Side-chain swaps in a minibinder against a bacterial zinc-binding protein

The starting design is a helical minibinder of 65 residues that lays its first and third helices against a bacterial zinc-binding protein. All the structures here are predictions, and every effect on binding is computed from them rather than measured.

Target: MNAPQKTDKSFPLVYSCSGCSSAAQTANKVAIVLDREHVAEMSCIAGVGGDVPKLVKVAKSGRPIIGIDGCALACVKNVLRRHGVEPAVWHELSQYEVEKIYGQDYDPENVAKVTAIVKESLSVLDC

Starting binder: SHNSERYYHKFLQLLIKMKRKLKAGKLSVKEARRYYKEAVRLYKKAGSKTLMRAAKRLLKAAKAQ

A model of the two together, with the target as the first chain:
């Protein structure tokens, strides 16, 4: 996980689910792409789920949060809510025809499509 | 809970559509008010103060064009 540029706290945080299905892997790759393009700072959902104090503090910082779930149980959303944190936007990938297939990696076409939708949702917040 | 999530996604998709039309110059004030009325309905079912604030800003932006 790459650290964000130190000079800009305005980046939203992004959390993805960490499952092994094609949909979960799509969610993870989208979060990485957003981080690498300096659209968001990817942070560790596993750390928040494990109650790691430093990572919980980041999640509770007041920065806008993008939540991306590929899992039917909405693990990212539920982990954040356990700490009283609401995503500014939340994406569940079945809404975008991203199929959940075990034993299969993400499709780059789905990653590009979901990345574009997530960026559009951020522009909605910035009116 | 899963019903609330379904309405949340409808709410988010509604606002994405509203924003697309605004950016394309294809969102009249009358149409913006129809989107806003639906946003209020979806807010009552799904919540999300963040999306509701976005709906208000989009309506304001449509009126300012």
């Amino acid at each position: 996980m790459n650290a964000p540029q130190k000079t800009d706290k305005s980046f939203p945080l992004v959390y993805s689910c960490s499952g092994c299905s094609s949909a979960a892997q799509t969610a993870n790759k989208v979060a990485i792409v957003l981080d690498r393009e300096h659209v968001a700072e990817m942070s560790c959902i596993a750390g928040v789920g494990g109650d790691v104090p430093k990572l919980v503090k980041v999640a509770k910082s007041g920065r806008p949060i993008i939540g991306i779930d590929g899992c039917a149980l909405a693990c990212v959303k539920n982990v954040l809510r356990r700490h009283g944190v609401e995503p500014a936007v939340w994406h569940e990938l079945s809404q975008y025809e991203v199929e959940k297939i075990y034993g299969q990696d993400y499709d780059p076409e789905n990653v590009a499509k979901v990345t574009a939708i997530v960026k559009e949702s951020l522009s909605v917040l910035d009116c | 809970s899963h019903n609330s999530e379904r309405y949340y996604h409808k709410f988010l998709q509604l606002l994405i559509k509203m924003k697309r039309k605004l950016k394309a110059g294809k969102l009249s004030v009358k149409e913006a008010r129809r989107y806003y009325k639906e946003a209020v309905r979806l807010y009552k079912k799904a919540g999300s103060k963040t999306l509701m604030r976005a709906a208000k800003r989009l309506l304001k932006a449509a009126k300012a064009q």

Binder helix 1 runs from the target's K77, across the strand spanning V89 to E92, past Y96 and onto the C-terminal helix around E120 and V124. Binder helix 3 meets the target's A88, V124 and terminal C127. Every residue numbered above 65 belongs to the target. Each round alters the parent, meaning the best design so far.

Round 1. The swaps are H9W and L15F, both in helix 1. H9 lies against the target's W90, H91, E92 and Q95, and L15 against V124. For this variant, predicted binding shrinks sharply, and no reliable bound arrangement emerges. Both replacements are bulkier and may not fit, but either could be responsible.

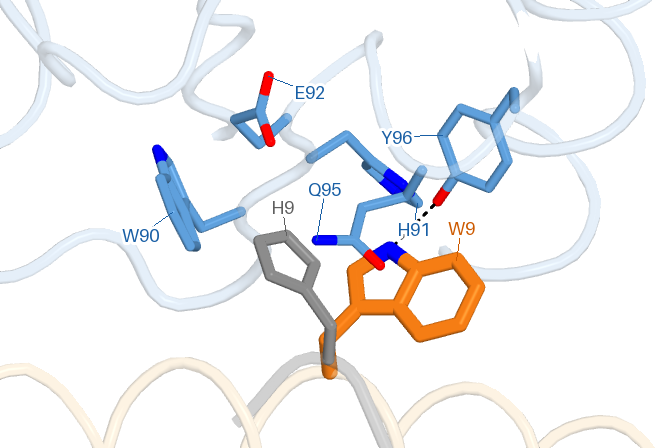
H9W beside target W90, H91, E92, Q95 and Y96, with the old side chain gray, the new one orange and target residues blue. These views use one predicted model apiece and draw its polar contacts as dashes; only those that persist from model to model count as bonds in the text.

Round 2. Q13I replaces a glutamine that hydrogen-bonds to the target's Y96, while K56E changes a helix 3 residue with no lasting target contact. Binding is expected to increase, and this becomes the parent. I13 rests on Y96, and E56 stays out of the interface. Binder H9 gains hydrogen bonds to the backbone of W90 and E92, and L12 settles onto V89. A nonpolar neighbor plausibly suits the tyrosine ring, though the charge reversal could contribute indirectly.

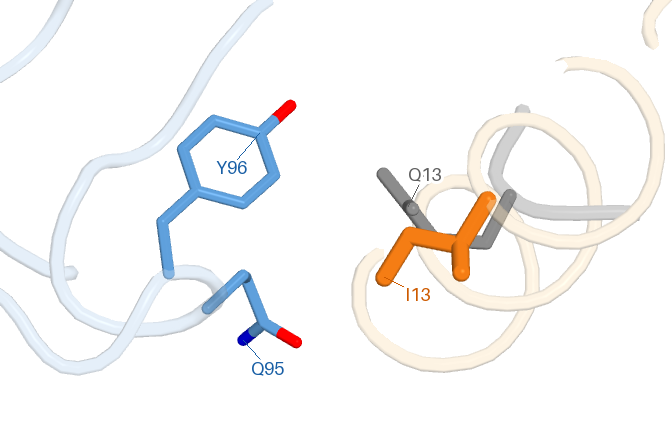
Q13I with target Q95 and Y96.

Round 3. L58V shortens the helix 3 leucine that sits on the target's C127. The swap is predicted to weaken binding greatly. V58 no longer holds the target, and although binder L51 picks up V124, helix 1 loses the contacts of L12 with V89, I13 with Y96 and K19 with V124. Leucine's reach seems to help seat the whole binder.

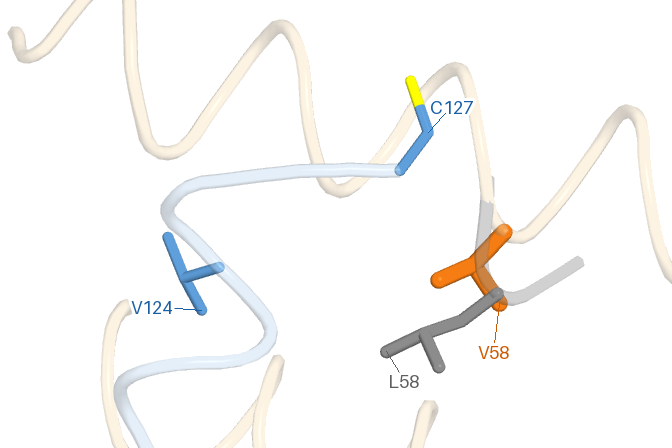
L58V with target V124 and C127.

Round 4. H9N changes the histidine bonded to the target strand, and R57S trims an arginine lying on C127. Owing to these swaps, the modelled complex weakens severely. N9 keeps the hydrogen bond to E92's backbone but loses the one to W90, while S57 still touches C127. A poorer grip on the strand is a likely cause, though the shorter side chain at 57 may share the blame.

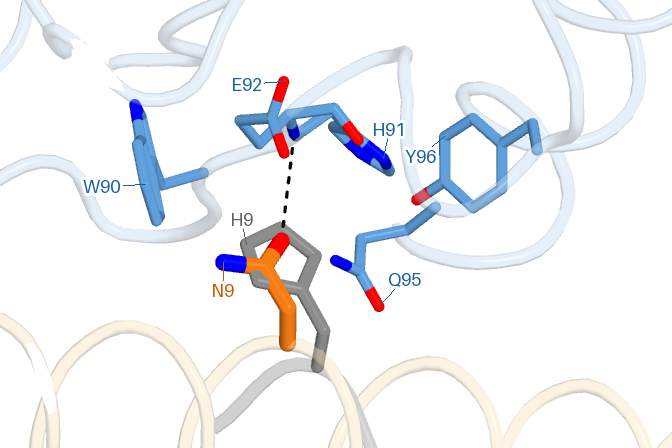
H9N with target W90, H91, E92, Q95 and Y96.

Round 5. E5D shortens the acid that pairs with the target's K77 and leans on W90, and A54V enlarges an alanine facing V124. According to the prediction, the variant binds about as well as the parent, which stays. D5 retains both the salt bridge and the W90 contact. V54 touches L125 as well as V124, but binder L15 comes off V124, so gains and losses may cancel.

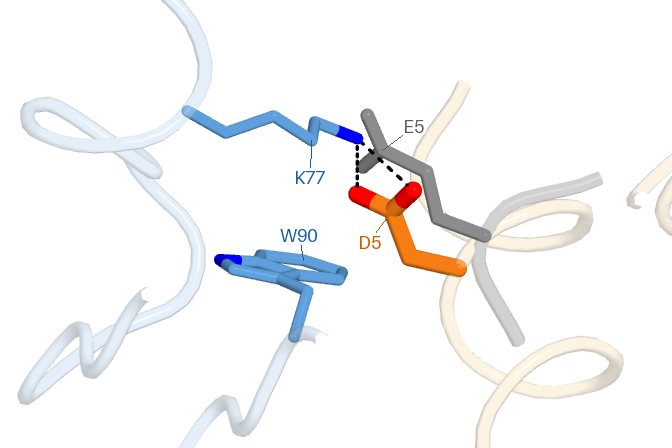
E5D with target K77 and W90.

Round 6. A54F and L58N alter the helix 3 residues resting on the target's V124 and C127, respectively. Predicted binding falls. F54 spreads over S123, V124 and C127, while N58 has no stable partner. Binder T50 and L51 move onto V124 as L15 and K19 leave it. The large ring may displace helix 1, but losing L58 could explain the decline by itself.

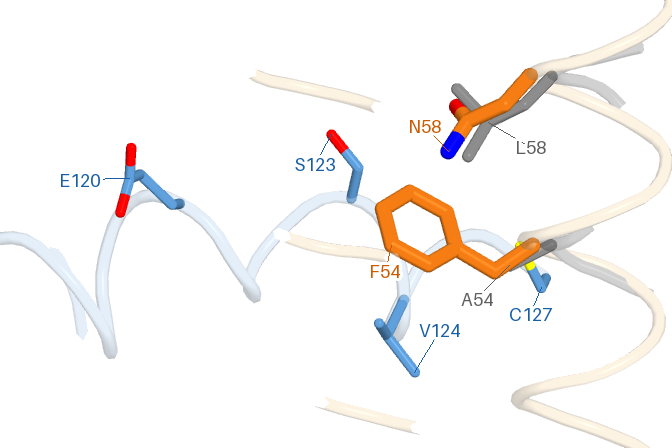
A54F and L58N with target E120, S123, V124 and C127.

Round 7. I13T puts a smaller, more polar residue where isoleucine covers the target's Y96. Binding is expected to decrease relative to the parent. T13 makes no persistent contact, and binder L12 slips off V89, although T50 gains A88. This single swap suggests that nonpolar bulk against Y96 is useful in its own right.

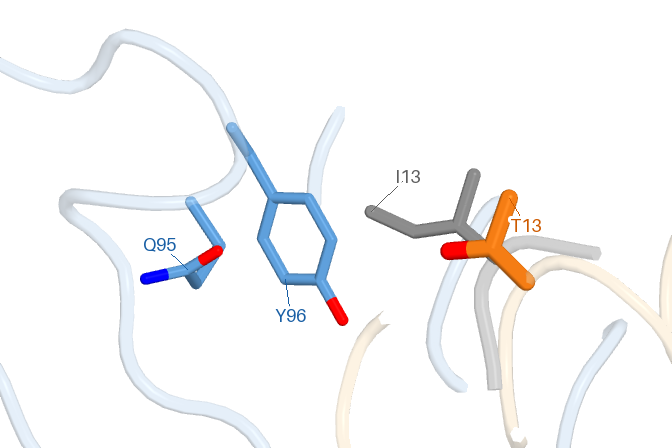
I13T with target Q95 and Y96.

Round 8. T50I replaces a threonine that only grazes the target's A88 and L125, and L58K replaces the leucine on C127. The pair is predicted to weaken binding drastically, leaving no trustworthy placement of the binder. A charge in place of L58 is the natural suspect, given round 3, but I50 cannot be cleared.

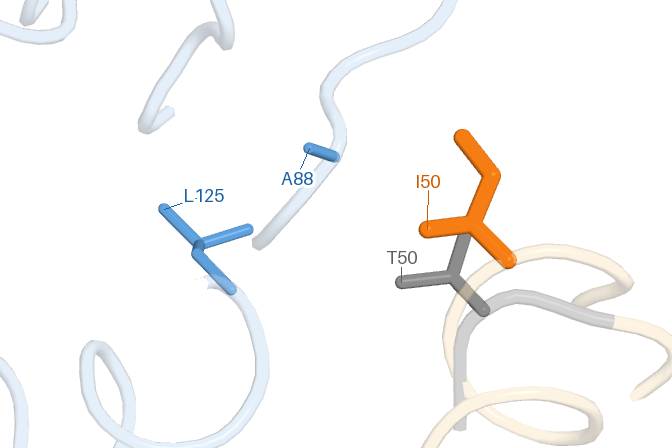
T50I with target A88 and L125.

Round 9. R20K changes the helix 1 arginine that forms a salt bridge with the target's E120, and L58M changes the leucine against C127. With these swaps, the modelled complex weakens. K20 preserves the salt bridge, whereas M58 leaves C127 and merely brushes V124. Binder L12 also loses V89. The contacts point toward position 58, where being nonpolar may not suffice without leucine's shape.

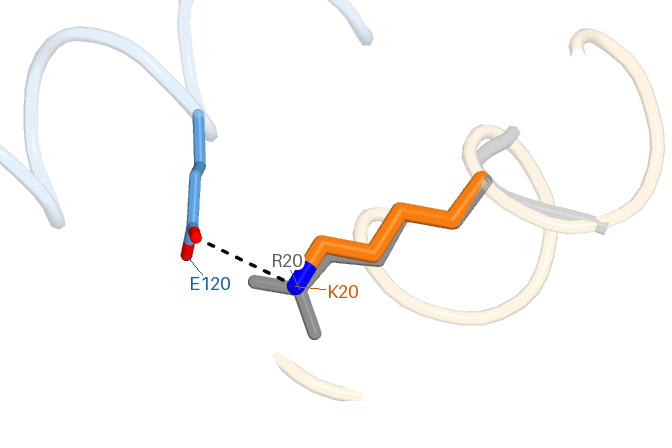
R20K with target E120, the old binder superimposed on the new pose.

Round 10. Y8N removes a tyrosine that lies against the target's W90 and hydrogen-bonds to its backbone. The prediction has this variant binding far worse than the parent. N8 fails to engage the target, binder H9 lets go of E92, and L12 shifts from V89 to S121. Asparagine can form hydrogen bonds, but it probably lacks the reach and ring surface needed to hold helix 1 on the strand.

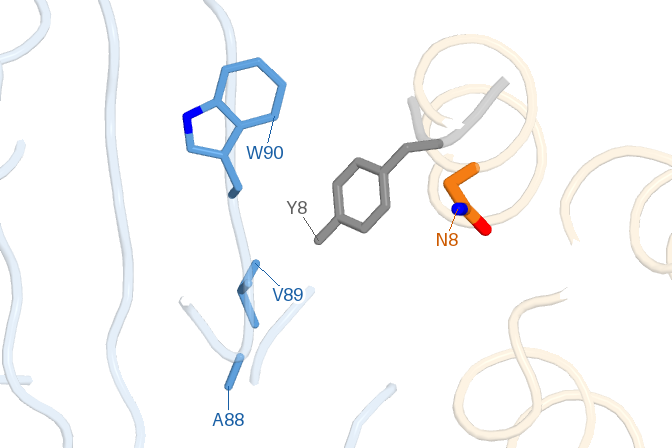
Y8N with target A88, V89 and W90.

Round 11. Y8K puts a long, charged side chain in place of the same tyrosine on W90. Predicted binding drops steeply. K8 finds no regular partner, binder H9 loses both backbone hydrogen bonds, and L12 leaves V89. A new bond from R57 to the target's V124 backbone does not compensate. Length alone is evidently insufficient, and Y8 appears to keep its neighbors in position.

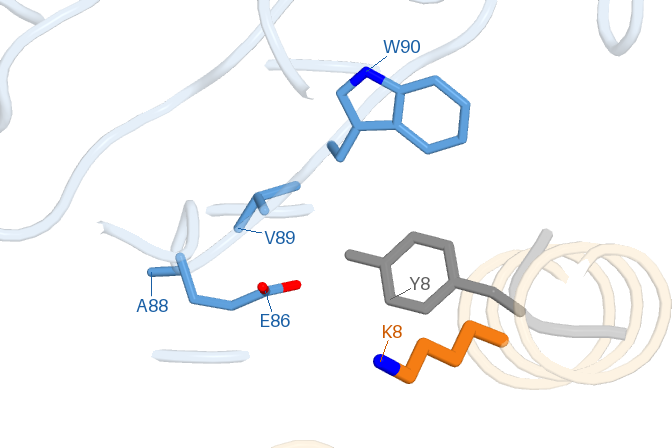
Y8K with target E86, A88, V89 and W90.

Round 12. R57K exchanges the arginine on the target's C127 for another basic residue. Binding is expected to stay roughly level, and the parent is retained. K57 makes the same contact, suggesting that a long, positively charged side chain serves here without arginine's particular head group.

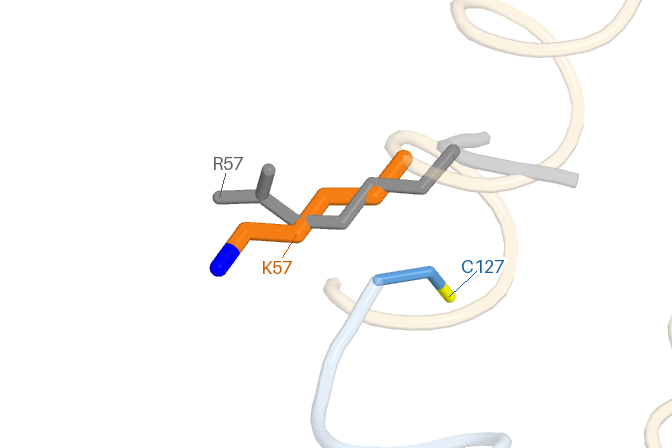
R57K with target C127.

Round 13. A54N and R57F change the helix 3 residues touching the target's V124 and C127, respectively. Together they are predicted to weaken binding greatly, and the binder has no dependable position. A polar amide may sit badly against valine, or a rigid ring may be a poor substitute for flexible arginine. With no contacts to inspect, both remain guesses.

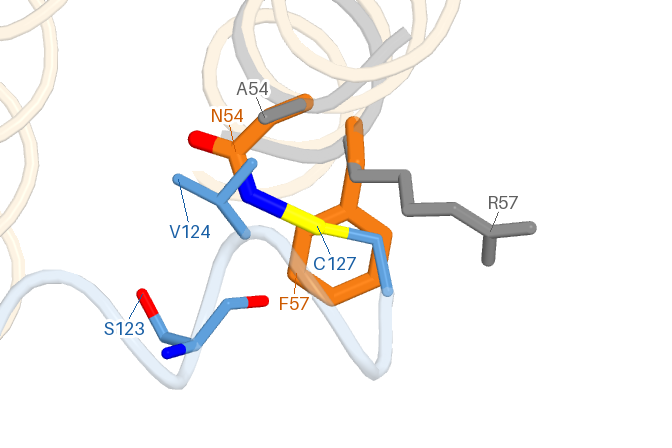
A54N and R57F with target S123, V124 and C127.

Round 14. Y8W and H9R replace both residues that hydrogen-bond to the target's W90 backbone. The modelled complex weakens badly, with no convincing bound structure. Tryptophan keeps an aromatic ring but lacks tyrosine's hydroxyl, and arginine is much longer than histidine. Either could upset the precise geometry that backbone bonds require.

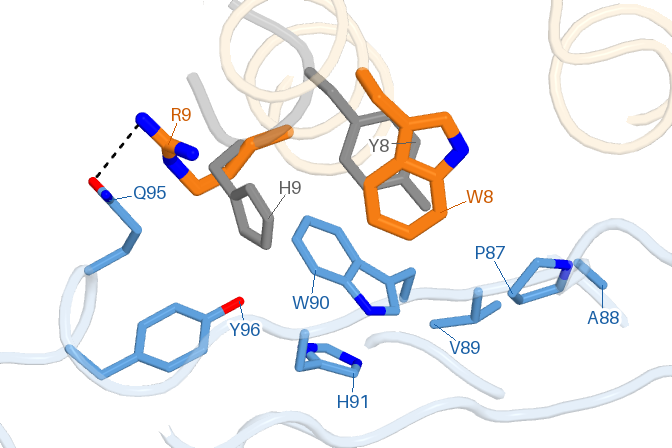
Y8W and H9R with target P87 through H91, Q95 and Y96.

Round 15. E5Q neutralizes the partner of the target's K77, and L15F enlarges the leucine on V124. According to the prediction, this variant binds much worse than the parent. Q5 stays on W90 without the salt bridge. F15 reaches S123 and V124, binder K19 loses V124, and R57 gains bonds to the backbone of V124 and D126. Lost charge pairing and crowding are both plausible, and L15F has now appeared in two unfavorable pairs.

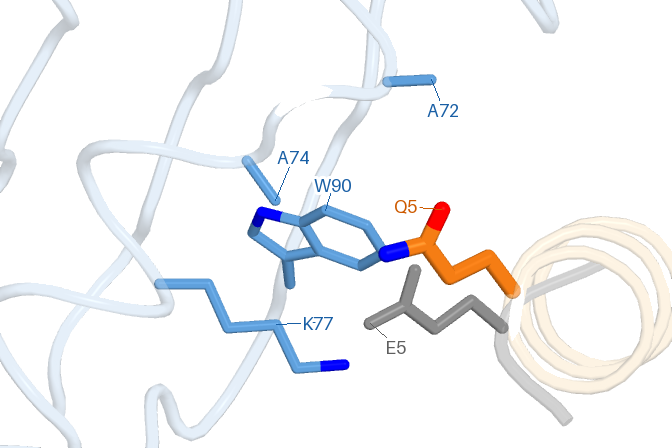
E5Q with target A72, A74, K77 and W90.

Round 16. I13L reshapes the side chain on the target's Y96, and K19F replaces a lysine lying along V124. Binding is expected to increase, and both swaps enter the parent. L13 keeps the Y96 contact, while F19 covers S123 and V124. The ring probably offers this patch a broader nonpolar face, though leucine may also help by favoring a helix more than isoleucine does.

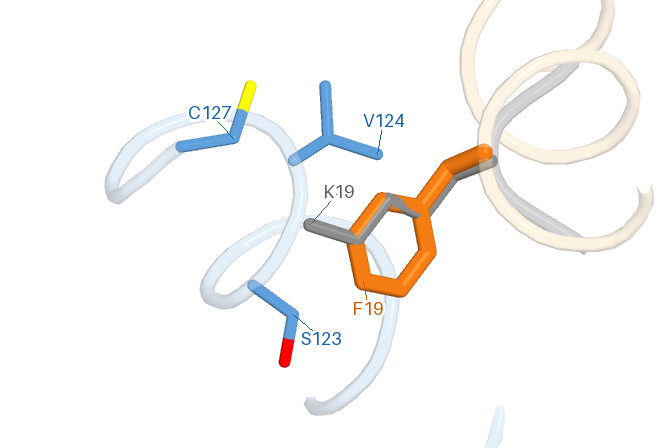
K19F with target S123, V124 and C127.

Round 17. L13K and L15E introduce charges where leucines meet the target's Y96 and V124. The swaps are predicted to weaken binding profoundly, and no credible docked arrangement remains. Shielding charged groups from water against largely nonpolar surfaces is costly, which could account for trouble at either site.

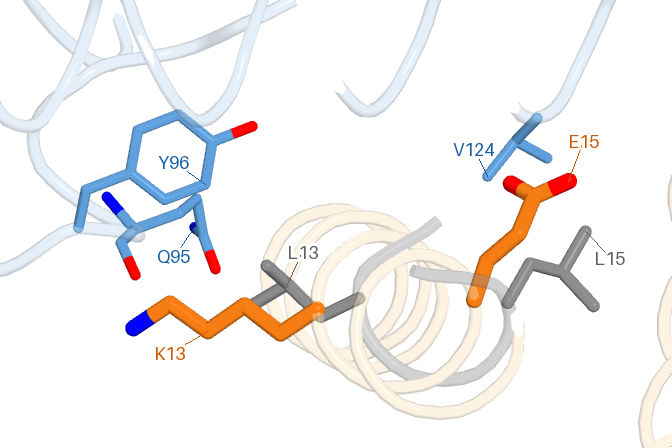
L13K and L15E with target Q95, Y96 and V124, the variant superimposed on the earlier design's pose.

Round 18. E5D, this time alone, shortens the glutamate that meets the target's K77 and W90. The modelled complex strengthens, and the swap is kept. D5 makes the same salt bridge and packing contact, so the contacts do not explain the gain. A shorter acid may sacrifice less flexibility on binding. The level result in round 5 could reflect either A54V or the different parent.

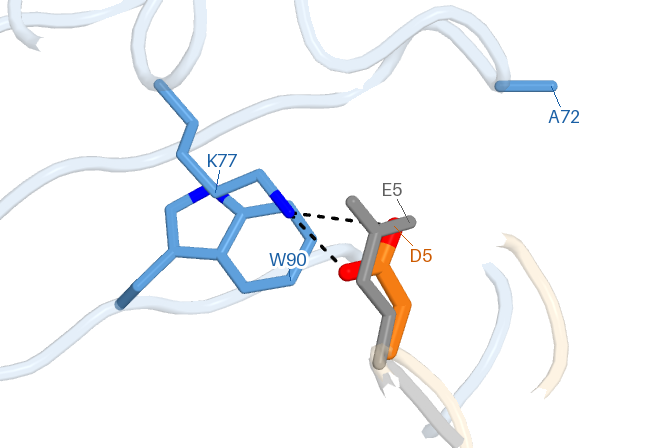
E5D with target A72, K77 and W90.

The round 18 design is the best overall. It differs from the start by E5D, Q13L, K19F and K56E, has a confidently modelled interface, and is predicted to bind far better.

Final binder: SHNSDRYYHKFLLLLIKMFRKLKAGKLSVKEARRYYKEAVRLYKKAGSKTLMRAAERLLKAAKAQ

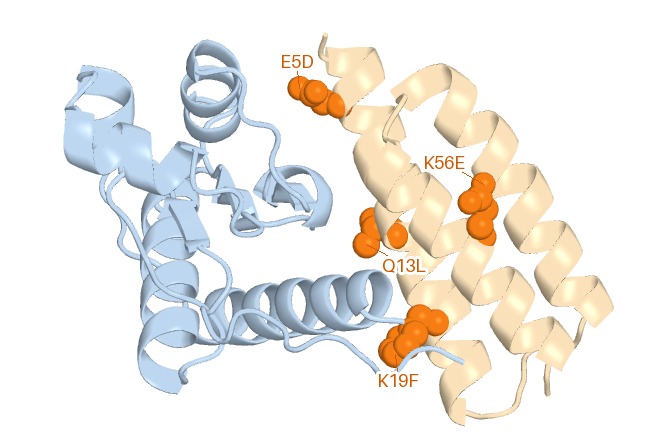
The final complex, with the target pale blue, the binder pale orange and side chains that differ from the start as orange spheres.

The predictions favor a binder that grips the target's strand with hydrogen bonds and covers the neighboring helices with well-fitted nonpolar side chains. At the strand, that means tyrosine at binder position 8 and histidine at 9, bonding to the backbone of W90 and, for the histidine, E92, with L12 resting on V89. Salt bridges flank this core: an acid at 5, preferably aspartate in the final setting, faces K77, and R20 faces E120.

The target's Y96 appears to prefer leucine or isoleucine at 13. Its C-terminal helix is covered by L15, I16, F19 and a small residue at 54, while C127 is met by leucine at 58 and arginine or lysine at 57.

The clearest things to avoid, each predicted to hurt on its own, are asparagine or lysine at 8, threonine at 13 and valine at 58. Paired swaps also argue, less directly, against replacing H9, putting other residues at 58, neutralizing position 5, charging 13 or 15, and placing large rings at 15 or 54.